Biochemist: The target is an anti-sigma factor antagonist from Streptomyces.

Target sequence: MDIDHTRLRPSHTERVVGGTTVVEVRGEIDIFTAVPLLARLDILTAGGRPDVVLDLRPVIFIDCSGLRLLCRTRNRVLARQGRLRLVTGSRRFLRVLRAVRLAGVFEIHPDLPTALFGSVRQNEVQDEVQGEVSATAG

Starting binder: SDEEELERLMDELLEKLSDIMRKIRLEEEEDEEELEEFERQVREFRKENPELWEEFVRYARRR

Backbone model:
Amino acid sequence: MDIDHTRLRPSHTERVVGGTTVVEVRGEIDIFTAVPLLARLDILTAGGRPDVVLDLRPVIFIDCSGLRLLCRTRNRVLARQGRLRLVTGSRRFLRVLRAVRLAGVFEIHPDLPTALFGSVRQNEVQDEVQGEVSATAG
Amino acid sequence: SDEEELERLMDELLEKLSDIMRKIRLEEEEDEEELEEFERQVREFRKENPELWEEFVRYARRR
């Protein structure tokens, strides 16, 4: 059992699943909880090709600090050729994002398995992208 | 840098929307009137701050 003395902090937890960093956020994302979360996300997105999933399903309140955190993290990830995904089924949260035109900015999934595998259902629907011809012709 | 400017624009936008955001609690299924009022207030913010809004949308939708 790992005791994460530096990460027993209250509003989020981190884990790696299949090479993807999953950050679960709980409770309220406000100026107090957003600061330590931002610090962690900055670290988690400092390398090349960061692959981060923010699981927001346990979030019960979010304010401007939370929205700012989402945009900052996205910008850092994209600048490093990575991928950021949000997990939320909250219709209120989704409408908030849509109203401020952030939903189209983020890749949003209703549950964690979908986010963790990215387009995993793509593989089940199609064996491979036909546009990619083995790439041997490089 | 572009990243710093984008953060400033985002902060300014969200600060002006913060009072509206404070009324949205995700754990409670408030009636749709709160969400509709939030959406209306965002539209009013866009009308009052068209240049700030367009800059925000531009950087938030960079591809």

Structural biologist: Every structure here is predicted, and every verdict on binding is computed from those structures rather than measured.

Biochemist: The binder's loop residue Asp31 grazes target Arg92. What does Asp31→Ala do to the strength of the complex?

Structural biologist: It is predicted to weaken it, and no reliable pose emerges. Perhaps the negative charge matters near that arginine.

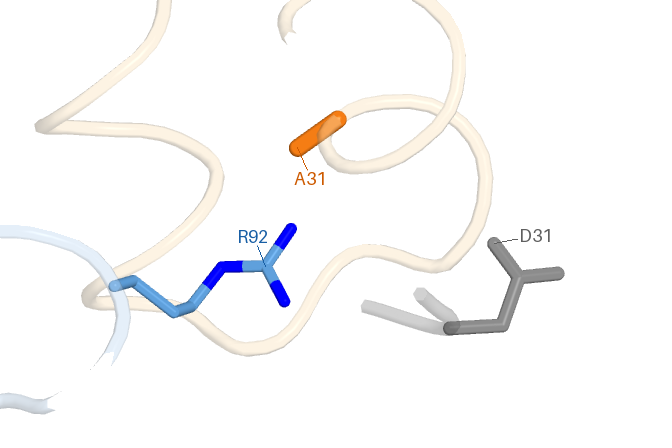
Asp31→Ala overlaid on the earlier pose near target Arg92, with the old side chain gray, the new one orange and target residues blue. Dashes in these pictures mark polar contacts in a single prediction; some don't hold up in repeat predictions, and the text doesn't count them.

Biochemist: In the binder's first helix, Met10 rests against target Arg68 and Cys71. How does Met10→Val change binding?

Structural biologist: It leaves predicted binding about as is, so the incumbent, our best design so far, stays. The shorter valine only brushes Arg68, suggesting methionine's reach is dispensable here.

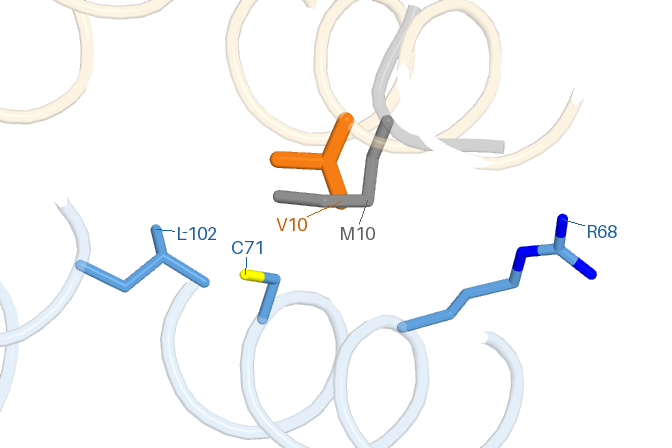
Met10→Val with target Arg68, Cys71 and Leu102.

Biochemist: Loop residue Leu26 contacts target Ile60, Arg92 and Phe93, and hydrogen-bonds backbone to backbone with Ile60. Does Leu26→Ala favour binding?

Structural biologist: It disfavours modelled binding, leaving the placement uncertain. Alanine probably cannot fill that largely hydrophobic patch.

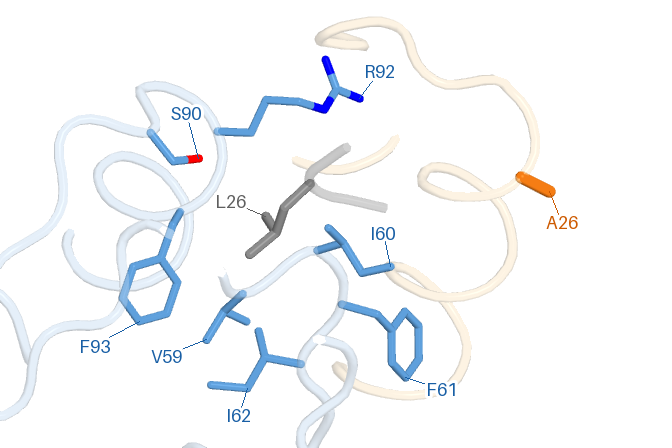
Leu26→Ala overlaid on the earlier pose near target Ile60, Arg92 and Phe93.

Biochemist: Glu7 in the first helix and Glu39 in the second form salt bridges with target Arg72 and Arg95, respectively, while loop residue Ile24 touches target Val96. What do Glu7→Val, Ile24→Val and Glu39→His do together?

Structural biologist: They weaken the predicted complex, which has no dependable pose. Removing acids opposite arginines may hurt, but this variant cannot separate the mutations.

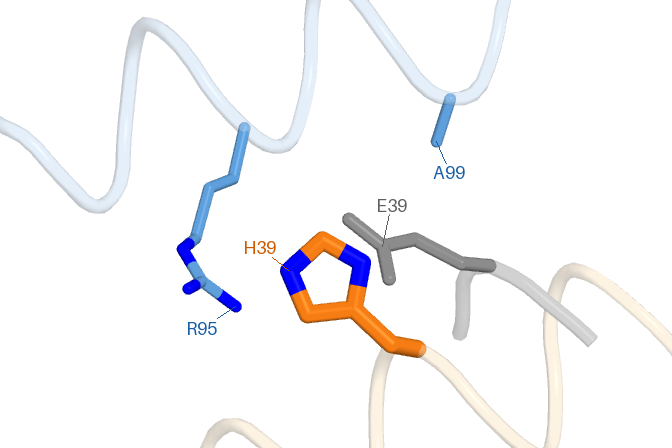
Glu39→His with target Arg95 and Ala99.

Biochemist: Loop residue Arg25 pairs with the target's Glu28, lies against its Phe61 and makes a backbone hydrogen bond to its Arg92. How does Arg25→Gln affect binding?

Structural biologist: It erodes predicted binding, and the docking becomes doubtful. Glutamine is polar but cannot form a salt bridge, which may explain it.

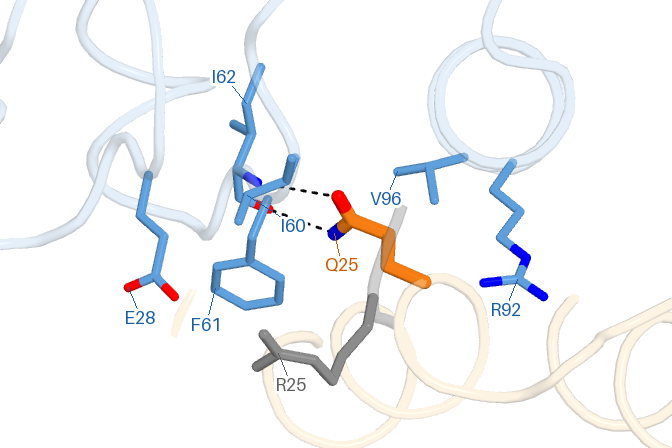
Arg25→Gln with target Glu28, Phe61 and Arg92.

Biochemist: And Arg25→Phe, replacing that same arginine beside target Phe61?

Structural biologist: It disfavours computed binding, again without a trustworthy pose. Both replacements fail, suggesting arginine's charge or reach matters.

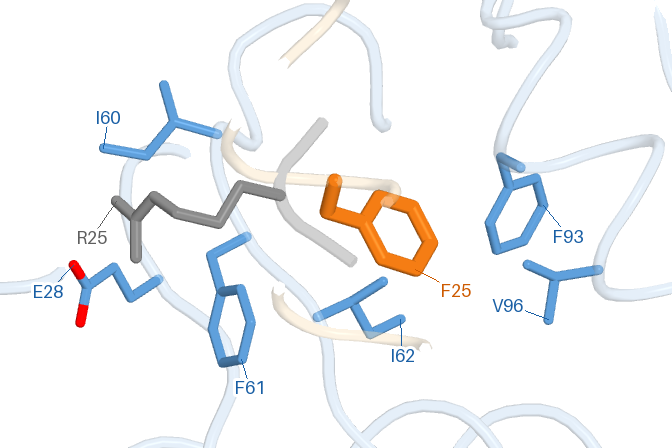
Arg25→Phe with target Glu28, Phe61 and Phe93.

Biochemist: The binder's own Glu28, in the loop, makes a backbone hydrogen bond to target Arg92. What does Glu28→Ile do?

Structural biologist: It weakens the modelled complex, and the binder finds no convincing position. A branched, nonpolar side chain may suit neither the loop's shape nor its basic surroundings.

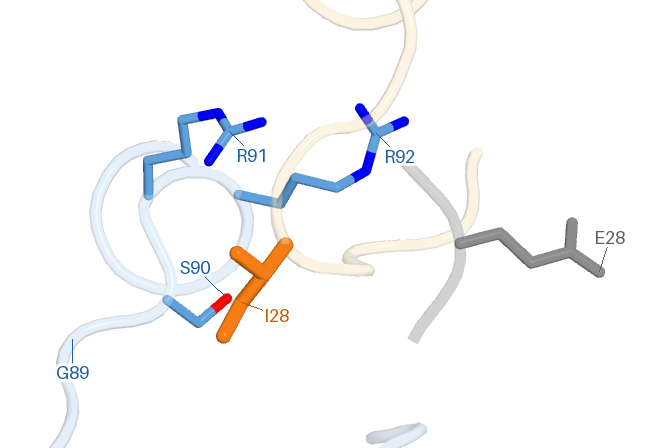
Glu28→Ile overlaid on the earlier pose near target Arg91 and Arg92.

Biochemist: Loop residue Met21 sits against target Asp63, Cys64, Leu67 and Val96. How does Met21→Ala change binding?

Structural biologist: Predicted binding hardly moves, and the incumbent stays. Alanine just skims Cys64, but binder Lys23 now meets target Phe61, and binder Ile24 gains a backbone hydrogen bond with target Ile62, possibly compensating.

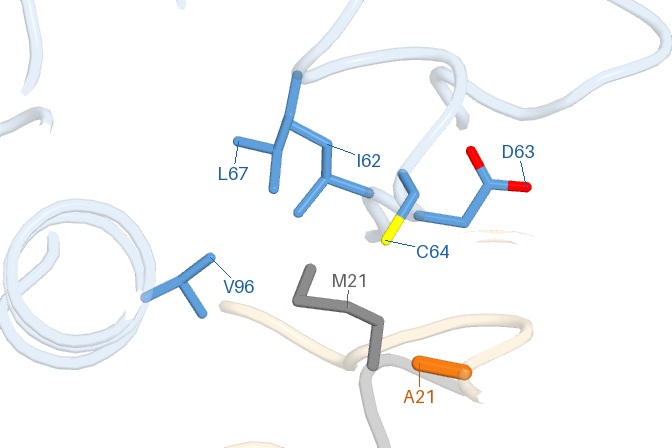
Met21→Ala with target Asp63, Cys64, Leu67 and Val96.

Biochemist: Back to Asp31, lightly touching target Arg92. Is Asp31→Gln favourable?

Structural biologist: It is predicted to disfavour binding, with the pose unresolved. Since alanine also fails, aspartate may supply a useful charge or shape the loop.

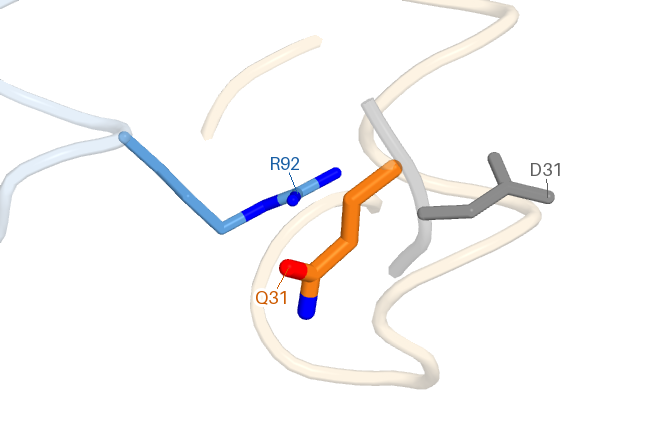
Asp31→Gln overlaid on the earlier pose near target Arg92.

Biochemist: Leu14, in the first helix, nestles against target Cys64, Leu67 and Arg68. What does Leu14→Phe do to the complex?

Structural biologist: It greatly strengthens it in the prediction, and this variant becomes the incumbent. The ring keeps those neighbours and reaches target Cys71, probably filling the surface better. Binder Glu3, Leu6 and Met10 also gain contacts with target Arg80, Asn75 and Arg72, respectively.

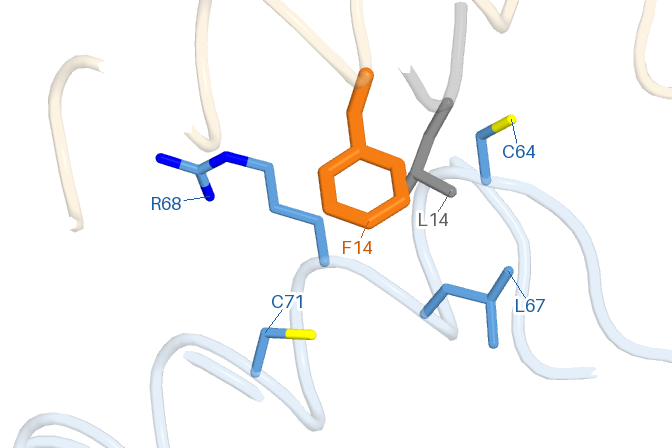
Leu14→Phe with target Cys64, Leu67, Arg68 and Cys71.

Biochemist: Loop residue Glu29 leans on target Arg92. How does Glu29→Gln change binding?

Structural biologist: It erodes computed binding. Glutamine holds no lasting contact, and the first helix loses packing against target Cys71 and Arg72. The charge may help seat the binder.

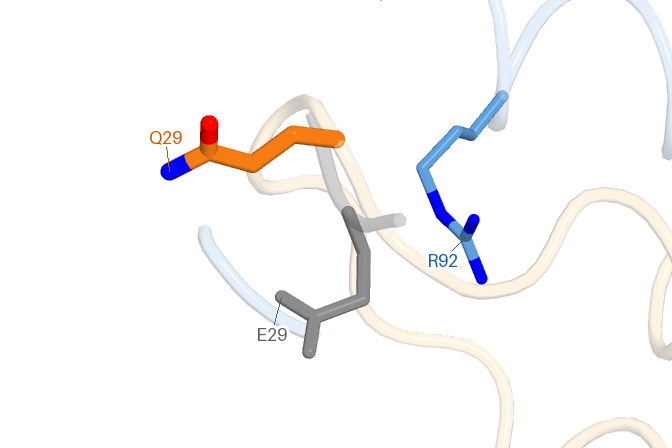
Glu29→Gln with target Arg92.

Biochemist: Ala60, in the third helix, hydrogen-bonds through its backbone to target Arg74. Does Ala60→Met favour binding?

Structural biologist: It does in the model, giving a new incumbent. Methionine keeps that bond and reaches target Cys71 and Leu102, apparently covering hydrophobic surface that alanine cannot.

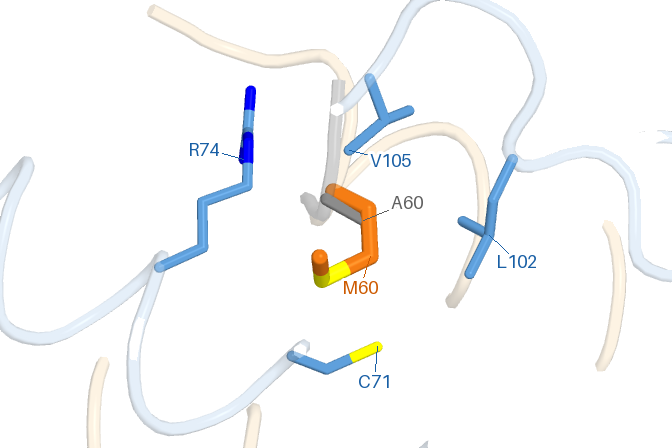
Ala60→Met with target Cys71, Arg74 and Leu102.

Biochemist: Phe38 in the second helix touches target Val96 and Ala99, while Phe56 in the third joins Met60 on target Leu102. What do Phe38→Leu, Phe56→Lys and Met60→Lys do?

Structural biologist: They sharply weaken the predicted complex, leaving no credible pose. Lysines seem ill suited to a nonpolar patch flanked by arginines, though no single mutation can be blamed.

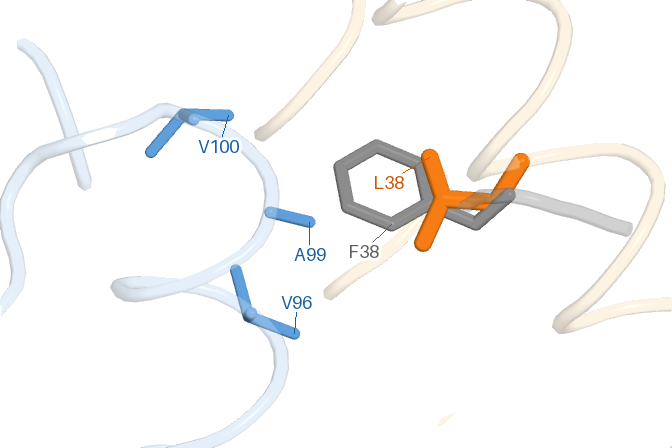
Phe38→Leu overlaid on the earlier pose near target Val96, Ala99 and Val100.

Biochemist: Trp53, in the third helix, lies on target Val100 and Arg101. How does Trp53→Phe affect binding?

Structural biologist: It boosts predicted binding and is carried forward. Phenylalanine keeps the same neighbours, while binder Lys23 loses touch with target Asp30. The smaller ring may fit better, but the contacts don't explain the gain.

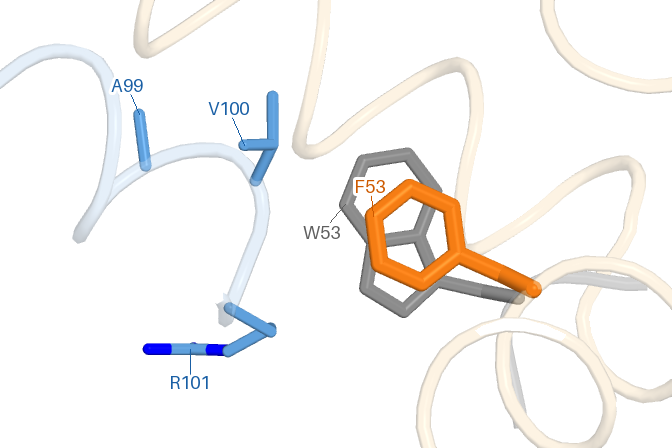
Trp53→Phe with target Ala99, Val100 and Arg101.

Biochemist: First-helix Leu17 grazes target Cys64, loop Lys23 contacts target Phe61 and pairs with target Glu28, and second-helix Leu35 meets target Arg92 and Arg95. Are Leu17→Gln, Lys23→Gln and Leu35→Phe favourable together?

Structural biologist: They strongly disfavour modelled binding. Gln17 brushes target Cys64 and Val100, Gln23 loses the salt bridge, and Phe35 adds target Val96. Binder Ser18 also leaves Cys64. The interface may be shifting, but the cause isn't isolated.

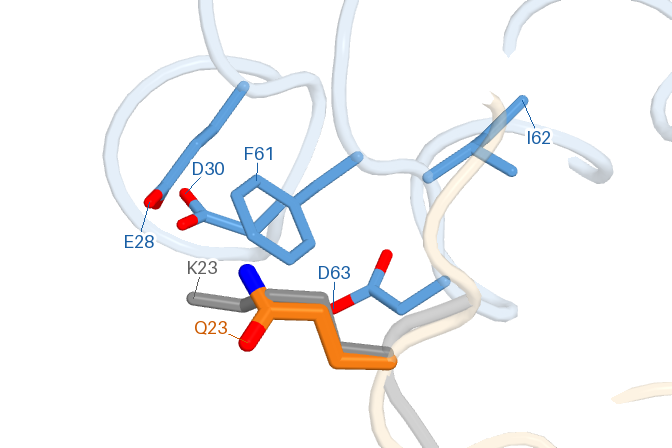
Lys23→Gln with target Glu28, Asp30 and Phe61.

Biochemist: The binder's terminal Arg63 has no consistent target contact. What does Arg63→Gln do to the complex?

Structural biologist: It is predicted to weaken it. Glutamine settles against target Arg68, and the first helix makes new contacts around target Cys64, but binder Glu3 loses target Asn75, Ala79 and Arg80. That trade is probably unfavourable.

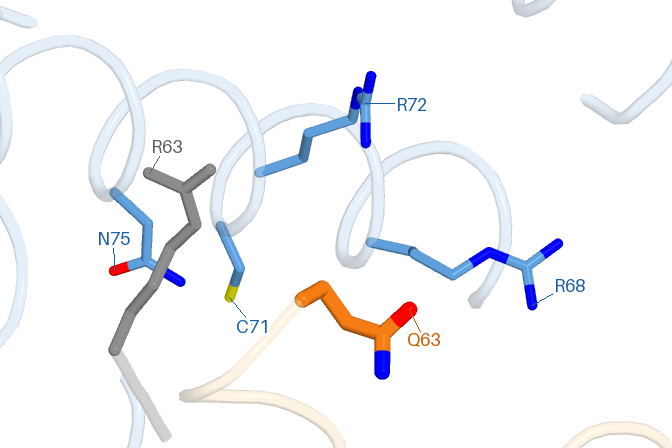
Arg63→Gln near target Arg68 and Arg72, with the old binder overlaid on the new pose.

Biochemist: Glu39 forms a salt bridge with target Arg95. How does Glu39→Leu change binding?

Structural biologist: It erodes predicted binding. Leucine still touches Arg95 but cannot pair with its charge, the likely cost. Binder Phe38 also loses target Ala99, and binder Arg61 comes close to the like-charged target Arg101.

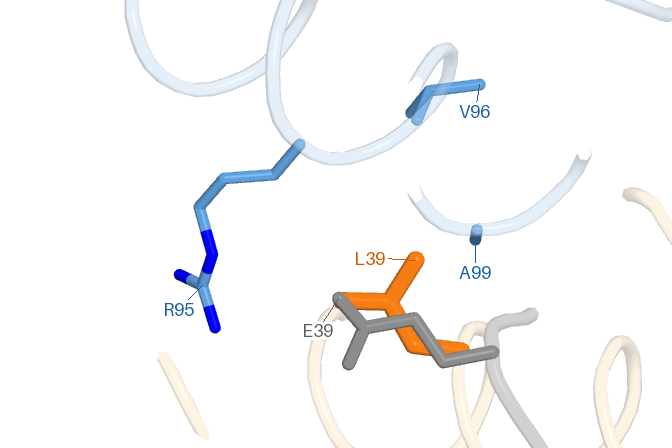
Glu39→Leu with target Arg95, Val96 and Ala99.

Biochemist: Lys23 still contacts target Glu28 and Phe61, Leu35 touches target Arg92 and Arg95, and Arg63 has no steady partner. Do Lys23→Pro, Leu35→Val and Arg63→Asn favour binding?

Structural biologist: Together they favour computed binding, and the variant becomes the incumbent. Pro23 gives up the salt bridge and rests on target Phe61 and Asp63, Val35 keeps leucine's neighbours, and Asn63 skims target Leu78. Proline may stiffen the loop, but the credit cannot be divided.

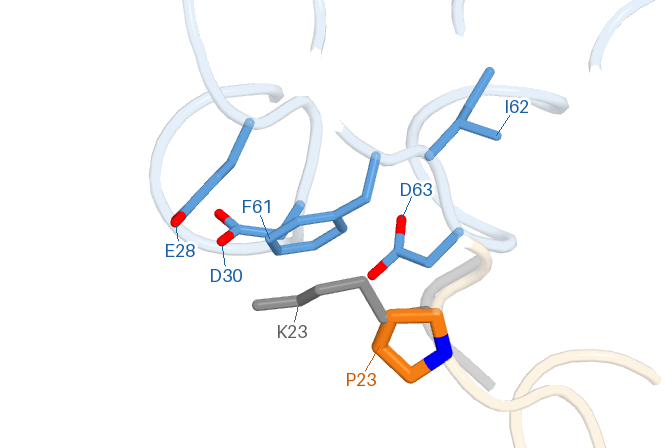
Lys23→Pro with target Glu28, Phe61 and Asp63.

Biochemist: Which design is best overall?

Structural biologist: That one, carrying Leu14→Phe, Lys23→Pro, Leu35→Val, Trp53→Phe, Ala60→Met and Arg63→Asn. It is predicted to bind far better than the starting design, with a confidently modelled interface.

Final binder: SDEEELERLMDELFEKLSDIMRPIRLEEEEDEEEVEEFERQVREFRKENPELFEEFVRYMRRN

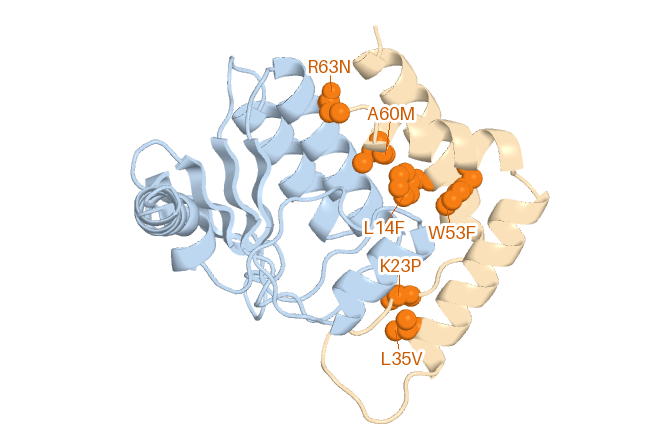
The final complex, with the target pale blue, the binder pale orange and side chains that differ from the start as orange spheres.

Biochemist: What does this target want from a binder?

Structural biologist: The predictions favour well-fitted hydrophobic side chains bordered by acids. Binder Phe14 covers the target helix from Cys64 to Cys71, Met60 reaches target Cys71 and Leu102, and Leu26 sits among target Ile60, Arg92 and Phe93. Binder Phe38 and Phe53 cover the stretch from target Val96 to Arg101. Bigger isn't always better, since phenylalanine beats tryptophan at binder position 53.

They also favour keeping binder Arg25, the loop acids Glu28, Glu29 and Asp31 near target Arg92, and Glu39 opposite target Arg95. Binder Met10 and Met21 each tolerate a smaller side chain in the starting design. Avoid neutralising those charges or trimming Leu26 and, more tentatively, avoid lysines facing target Leu102.